# Design review: a minibinder against a DUF3800 domain-containing protein

The target was a DUF3800 domain-containing protein from Streptosporangiaceae.

Target sequence: MGSSLVVLLPTSGVAGYIDESIHDNAGLYLIAVVFAHPELGQRVNRELAAVVPTAARPHWHAEDHPTRRLLAAAVSALPVKAVAYGCAFDSPAHKEAARARALRWLAVELVPGVRRLVLDRRQERQDETDRRVLRGMAGRPPRFGVEHSSSMKEPLLWLPDVVAGAAAAHVLGRTAEYTSALGAVLRGVQVEWRA

Starting binder: MRKGTFQFYKNGKFYTITYEEIKKIFSKFSSDEEIKKYLEELAKKQGLLEDFKEKYKRAKKHMSLEDAFIMLLFRYLRYSD

All structures and effects on binding described here were computed predictions, not measurements.

## 1. F8K

Binder Phe8, in the first strand, only grazed target Val189 and Gln190. After F8K, the binder was predicted to hold the target more loosely than the starting design, which remained the incumbent. Lys8 brushed Val189 alone, while binder Tyr9 and Phe14 lost some packing, so the ring may have supported its neighbours.

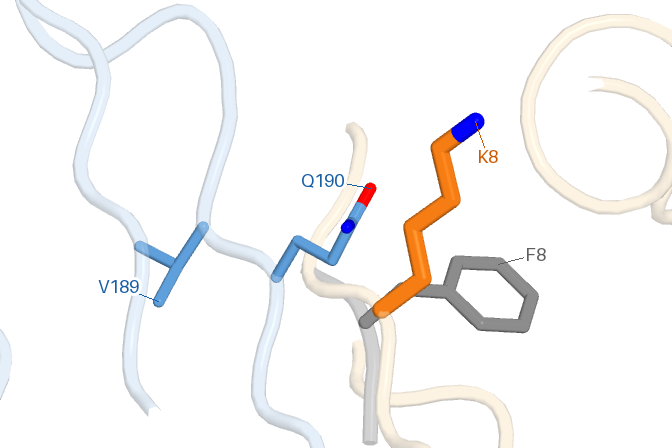
F8K beside target Val189 and Gln190, with the old side chain gray, the new one orange and target residues blue. Each close-up shows one of several predicted models, with close polar atoms joined by dashes; only those that persist from model to model count as bonds in the text.

## 2. T5A and D67G

Binder Thr5, in the first strand, made a backbone hydrogen bond with target Trp193. Binder Asp67, in the fourth helix, formed salt bridges with target Arg101 and Arg194. Against the incumbent, the variant was predicted to be worse and was dropped. Ala5 kept the backbone bond, but Gly67 had no stable target contact. Lost charge pairing or a glycine-weakened helix could have been responsible, though neither replacement was tested alone.

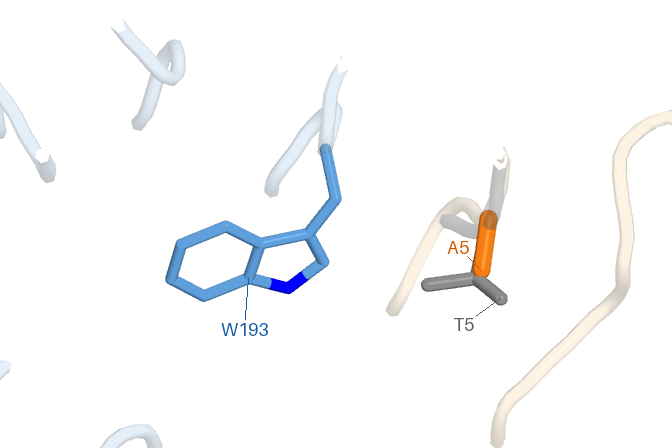
T5A beside target Trp193.

## 3. Y9A and Y79D

Binder Tyr9, in the first strand, lay against target Thr179, Leu186, Gly188 and Val189, pairing backbones with Val189. The binder's loop residue Tyr79 touched target Leu8. This variant was expected to bind more weakly than the incumbent and was discarded. Ala9 retained only packing against Val189, and Asp79 skimmed target Arg187. Removing both rings probably left too little buried surface.

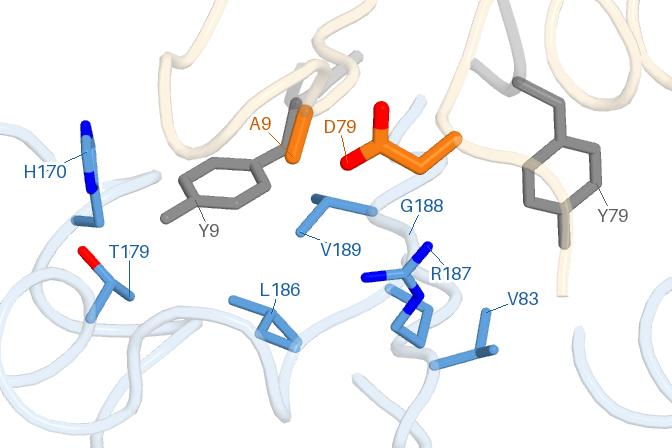
Y9A and Y79D with target residues including Thr179, Leu186, Arg187 and Val189.

## 4. F6Y

Binder Phe6, in the first strand, rested on target Trp105 and Glu192. With F6Y, the binder's predicted hold was tighter, and this variant became the incumbent. Tyr6 left Trp105, packing against and hydrogen-bonding to target Glu192 and Arg194. The added hydroxyl likely suited these charged neighbours better than a bare ring.

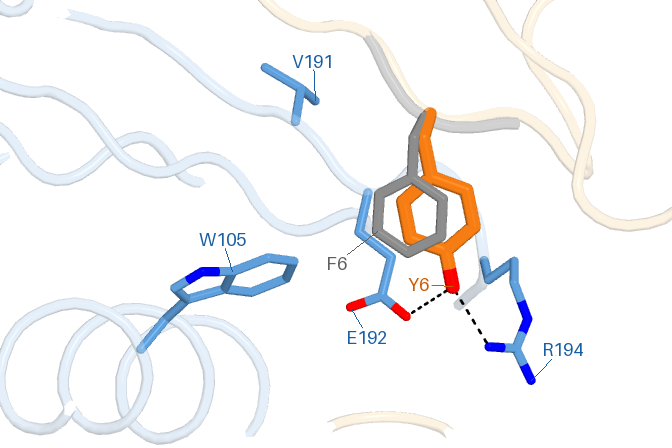
F6Y among target Trp105, Val191, Glu192 and Arg194.

## 5. L48D

Binder Leu48, in the third helix, touched target Val7. The computed comparison put L48D about level with the incumbent, and leucine stayed. Asp48 hydrogen-bonded to target Ser3, apparently trading a small hydrophobic contact for a polar one of similar value.

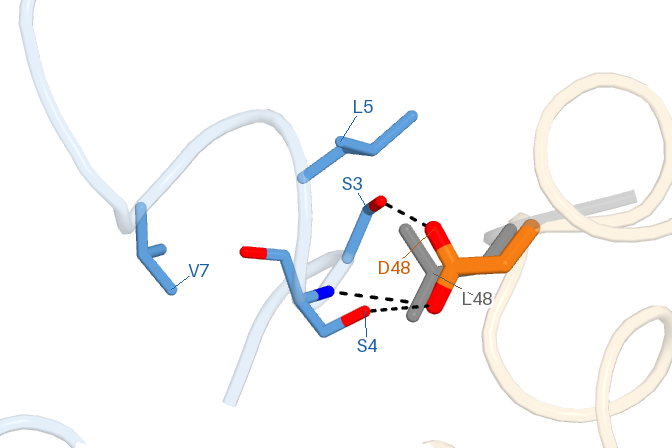
L48D near target Ser3, Ser4, Leu5 and Val7.

## 6. F14L and M63F

Binder Phe14, in the second strand, contacted target His170, Val171 and Val189, while the binder's loop residue Met63 scarcely reached target Val108. The variant was expected to bind more tightly than the incumbent, and both replacements were carried forward. Leu14 kept the same partners, and Phe63 nestled against target Arg101, Arg104, Trp105 and Val108. Binder Gln7 gained a hydrogen bond to the Val171 backbone, while binder Tyr6 lost its bond to target Glu192. Fuller coverage of the target helix was a plausible cause, but the replacements were never separated.

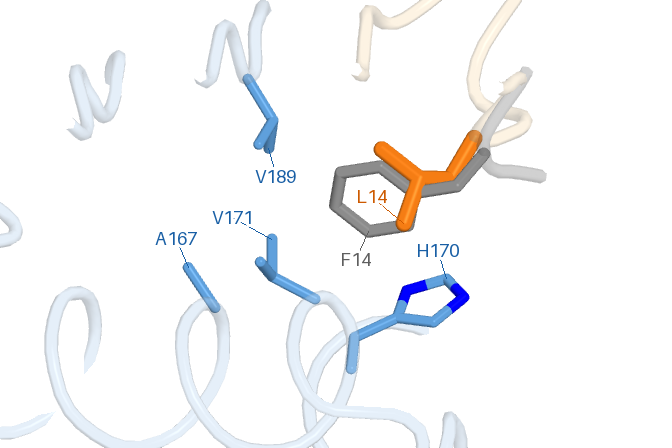
F14L among target Ala167, His170, Val171 and Val189.

## 7. Y6F and Q7H

In the binder's first strand, Tyr6 hydrogen-bonded to target Arg194, and Gln7 to target Trp193 and the backbones of Val171 and Val191. After both replacements, the modelled hold was far looser, and the incumbent stood. Phe6 touched only target Glu192. His7 kept the Val191 backbone pairing but lost the other hydrogen bonds, and binder Gly4 lost its backbone bond to Trp193. The strand's polar network appeared to have frayed.

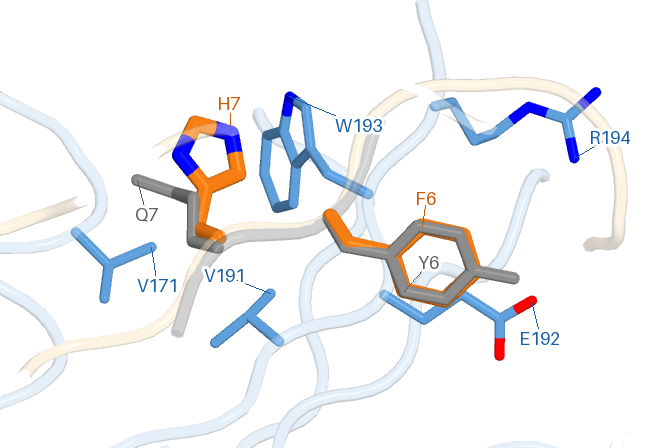
Y6F and Q7H with target Val171, Val191, Glu192, Trp193 and Arg194.

## 8. R2M and D67W

The binder's loop residue Arg2 lay against target Leu172 and Trp193, hydrogen-bonding to the Leu172 backbone. Binder Asp67 paired with target Arg101 and touched Trp105. Relative to the incumbent, the prediction was worse, and neither replacement was kept. Met2 retained only Trp193, and Trp67 only Trp105, suggesting that hydrophobic bulk could not make up for the polar links.

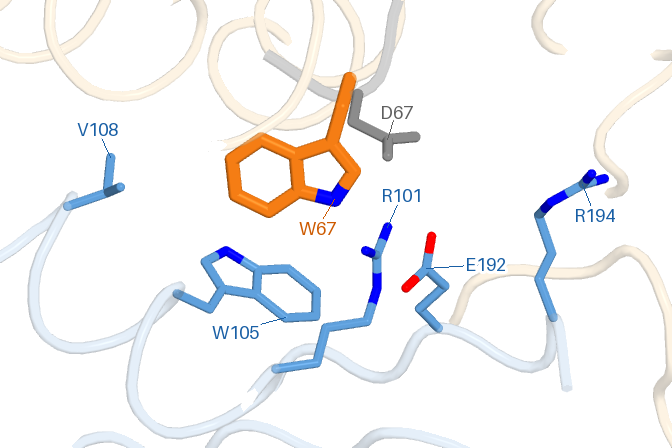
D67W among target Arg101, Trp105, Val108, Glu192 and Arg194.

## 9. Q7H

Binder Gln7, which bridged target Val171 and Trp193, was now replaced alone. This variant was expected to bind far more weakly than the incumbent and was rejected. His7 contacted only target Val191, and binder Gly4 again lost its bond to Trp193. The rigid ring probably could not reproduce the reach and hydrogen-bonding geometry of glutamine's amide. Q7H thus sufficed for a large predicted loss without Y6F.

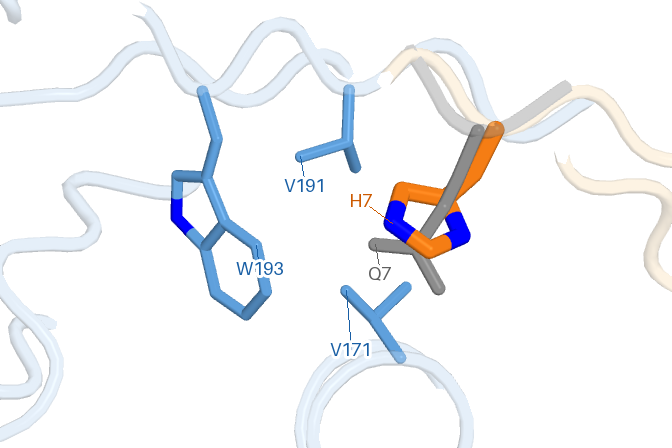
Q7H beside target Val171, Val191 and Trp193.

## 10. Y9T and E54N

Binder Tyr9 covered target Leu186, Gly188 and Val189, while binder Glu54, in the third helix, grazed target Pro112. With these replacements, the binder was predicted to grip less tightly than the incumbent, which stayed. Thr9 kept the Val189 backbone pairing and added a hydrogen bond there, but lost Leu186 and Gly188. Asn54 made no lasting contact. As with Y9A, the smaller side chain may have covered too little, although both variants carried a second replacement.

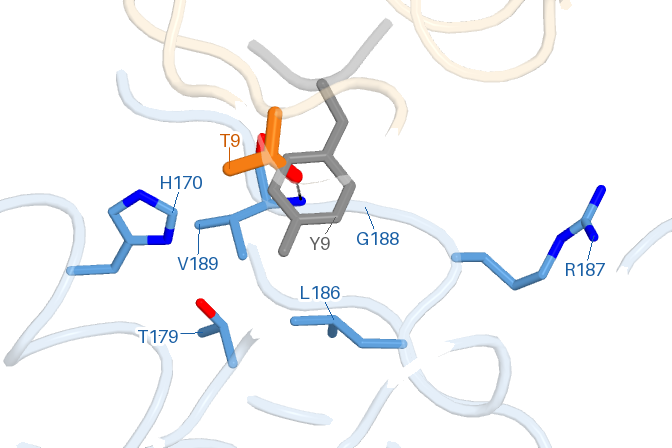
Y9T with target residues including Leu186, Gly188 and Val189.

## 11. T5I and R78D

Binder Thr5 paired backbones with target Trp193. Binder Arg78, in the fourth helix, made a salt bridge with target Glu109, hydrogen-bonded to Gln190 and touched Gly188. The variant's computed binding fell below the incumbent's, and it was set aside. Ile5 added packing against Trp193, but Asp78 lost all of arginine's contacts. Reversing the charge near Glu109 probably outweighed any gain.

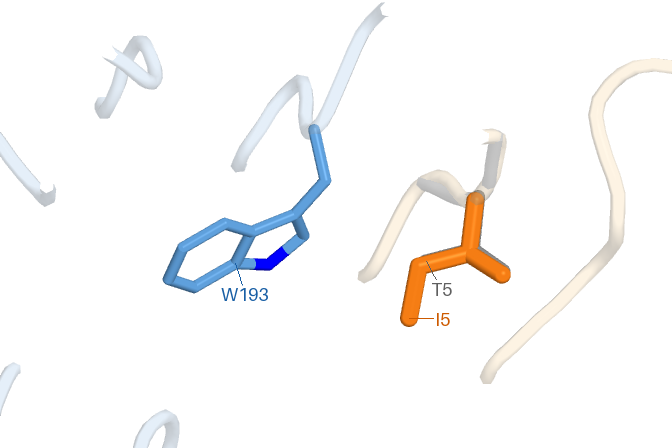
T5I beside target Trp193.

## 12. D67Q

Binder Asp67 paired with target Arg101 but also sat near the like-charged target Glu192. D67Q was expected to bind more weakly than the incumbent, so aspartate remained. Gln67 only brushed those residues, and binder Phe63 lost contact with target Trp105. This single replacement suggested that the salt bridge was worth more than relief from the repulsion.

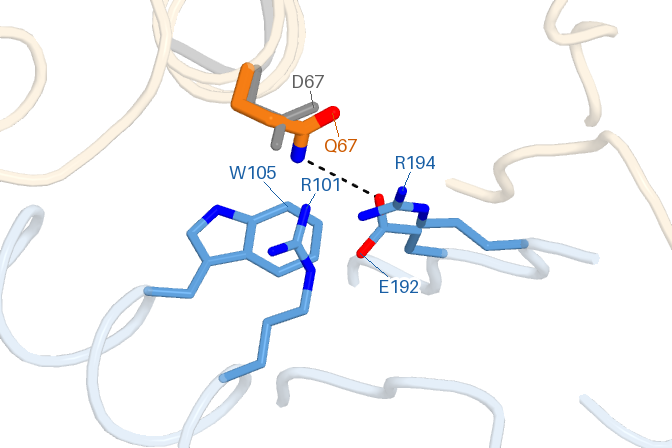
D67Q among target Arg101, Trp105, Glu192 and Arg194.

## 13. R2L and L14E

Binder Arg2 bonded to the target's Leu172 backbone, and binder Leu14 sat against target His170, Val171 and Val189. After both replacements, the predicted hold was far looser than the incumbent's, and the variant was dropped. Leu2 touched only target Trp193, and Glu14 hardly reached His170. A carboxylate likely suited this largely hydrophobic patch poorly, though losing the arginine's hydrogen bond may also have mattered.

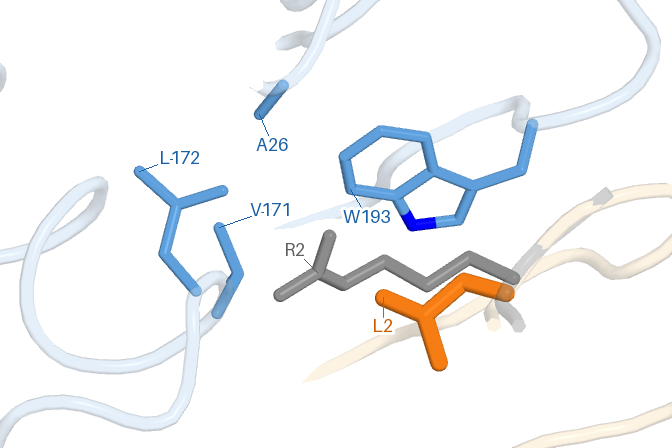
R2L near target Ala26, Val171, Leu172 and Trp193.

## 14. A59V

Binder Ala59, in the third helix, lightly touched target Val108. Set against the incumbent, A59V was predicted to be worse and was not kept. Val59 packed against Val108, but binder Phe63 lost target Arg101, and binder Gln7 lost its bond to target Val171. The branched side chain may have crowded its neighbours or strained the helix, though the contacts gave no clear answer.

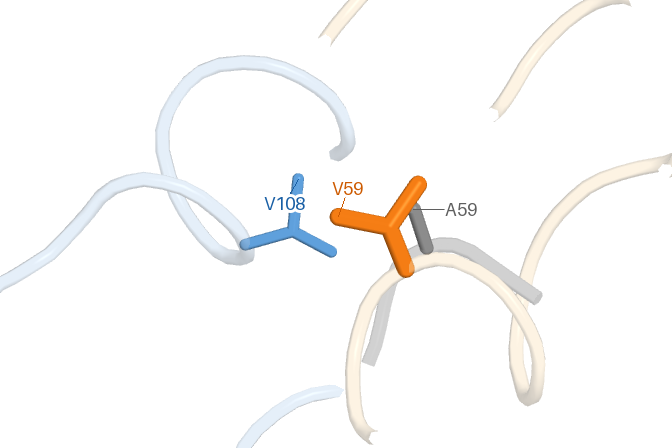
A59V beside target Val108.

## 15. Q7M and M71F

Binder Gln7 hydrogen-bonded to target Val171 and Trp193, while binder Met71, in the fourth helix, rested on target Trp105 and Val108. The variant was expected to bind more weakly than the incumbent and was discarded. Met7 preserved the packing but not those bonds. Phe71 additionally reached target Glu109 and Gln190, while binder Phe63 lost Val108. Either the missing amide or competition between the rings could have contributed.

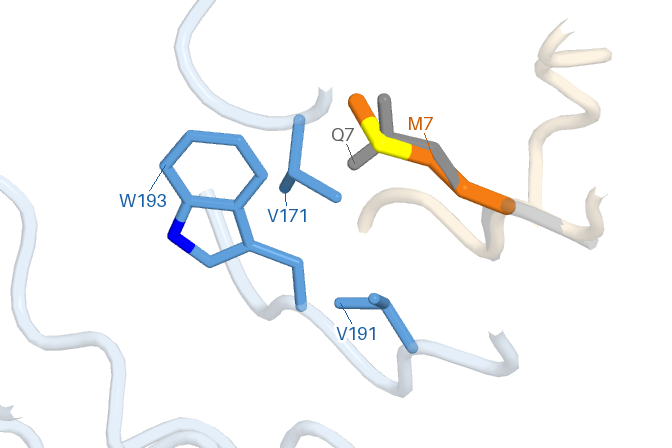
Q7M beside target Val171, Val191 and Trp193.

## The resulting design and what the predictions favored

The best design was variant 6, carrying F6Y, F14L and M63F, and its predicted binding was far better than the starting binder's.

Final binder: MRKGTYQFYKNGKLYTITYEEIKKIFSKFSSDEEIKKYLEELAKKQGLLEDFKEKYKRAKKHFSLEDAFIMLLFRYLRYSD

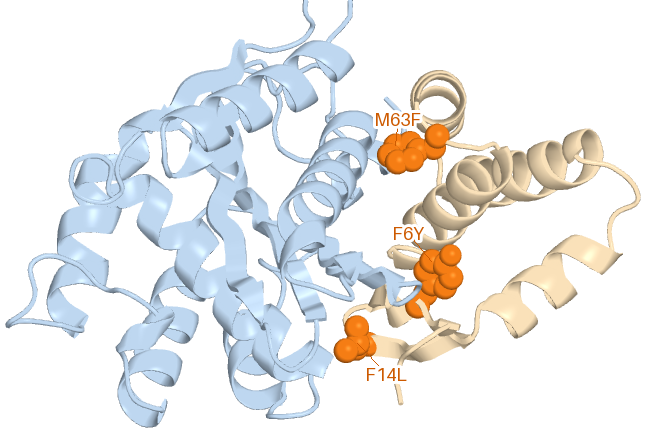
The whole final complex, with the target pale blue, the binder pale orange and the side chains changed by F6Y, F14L and M63F as orange spheres.

The predictions favored a binder strand paired with the target backbone from Val189 to Trp193. Along it, single replacements supported tyrosine at binder position 6, bonding to target Arg194, glutamine at 7, bridging target Val171 and Trp193, and phenylalanine over lysine at 8. Paired replacements suggested, less firmly, arginine at binder position 2, a large aromatic at 9 and a hydrophobic side chain at 14.

On the target helix, the favored arrangement covered Trp105 and Val108 with binder Phe63 and Met71, flanked by complementary charges: binder Asp67 for target Arg101, and binder Arg75 and Arg78 for target Glu109. Binder position 48 tolerated leucine or aspartate.

The predictions argued against histidine at binder position 7, valine at 59 and removing the charge at 67, and probably against acidic residues at 14 or 78. Variants that added packing while giving up established hydrogen bonds or salt bridges were usually predicted to bind more weakly.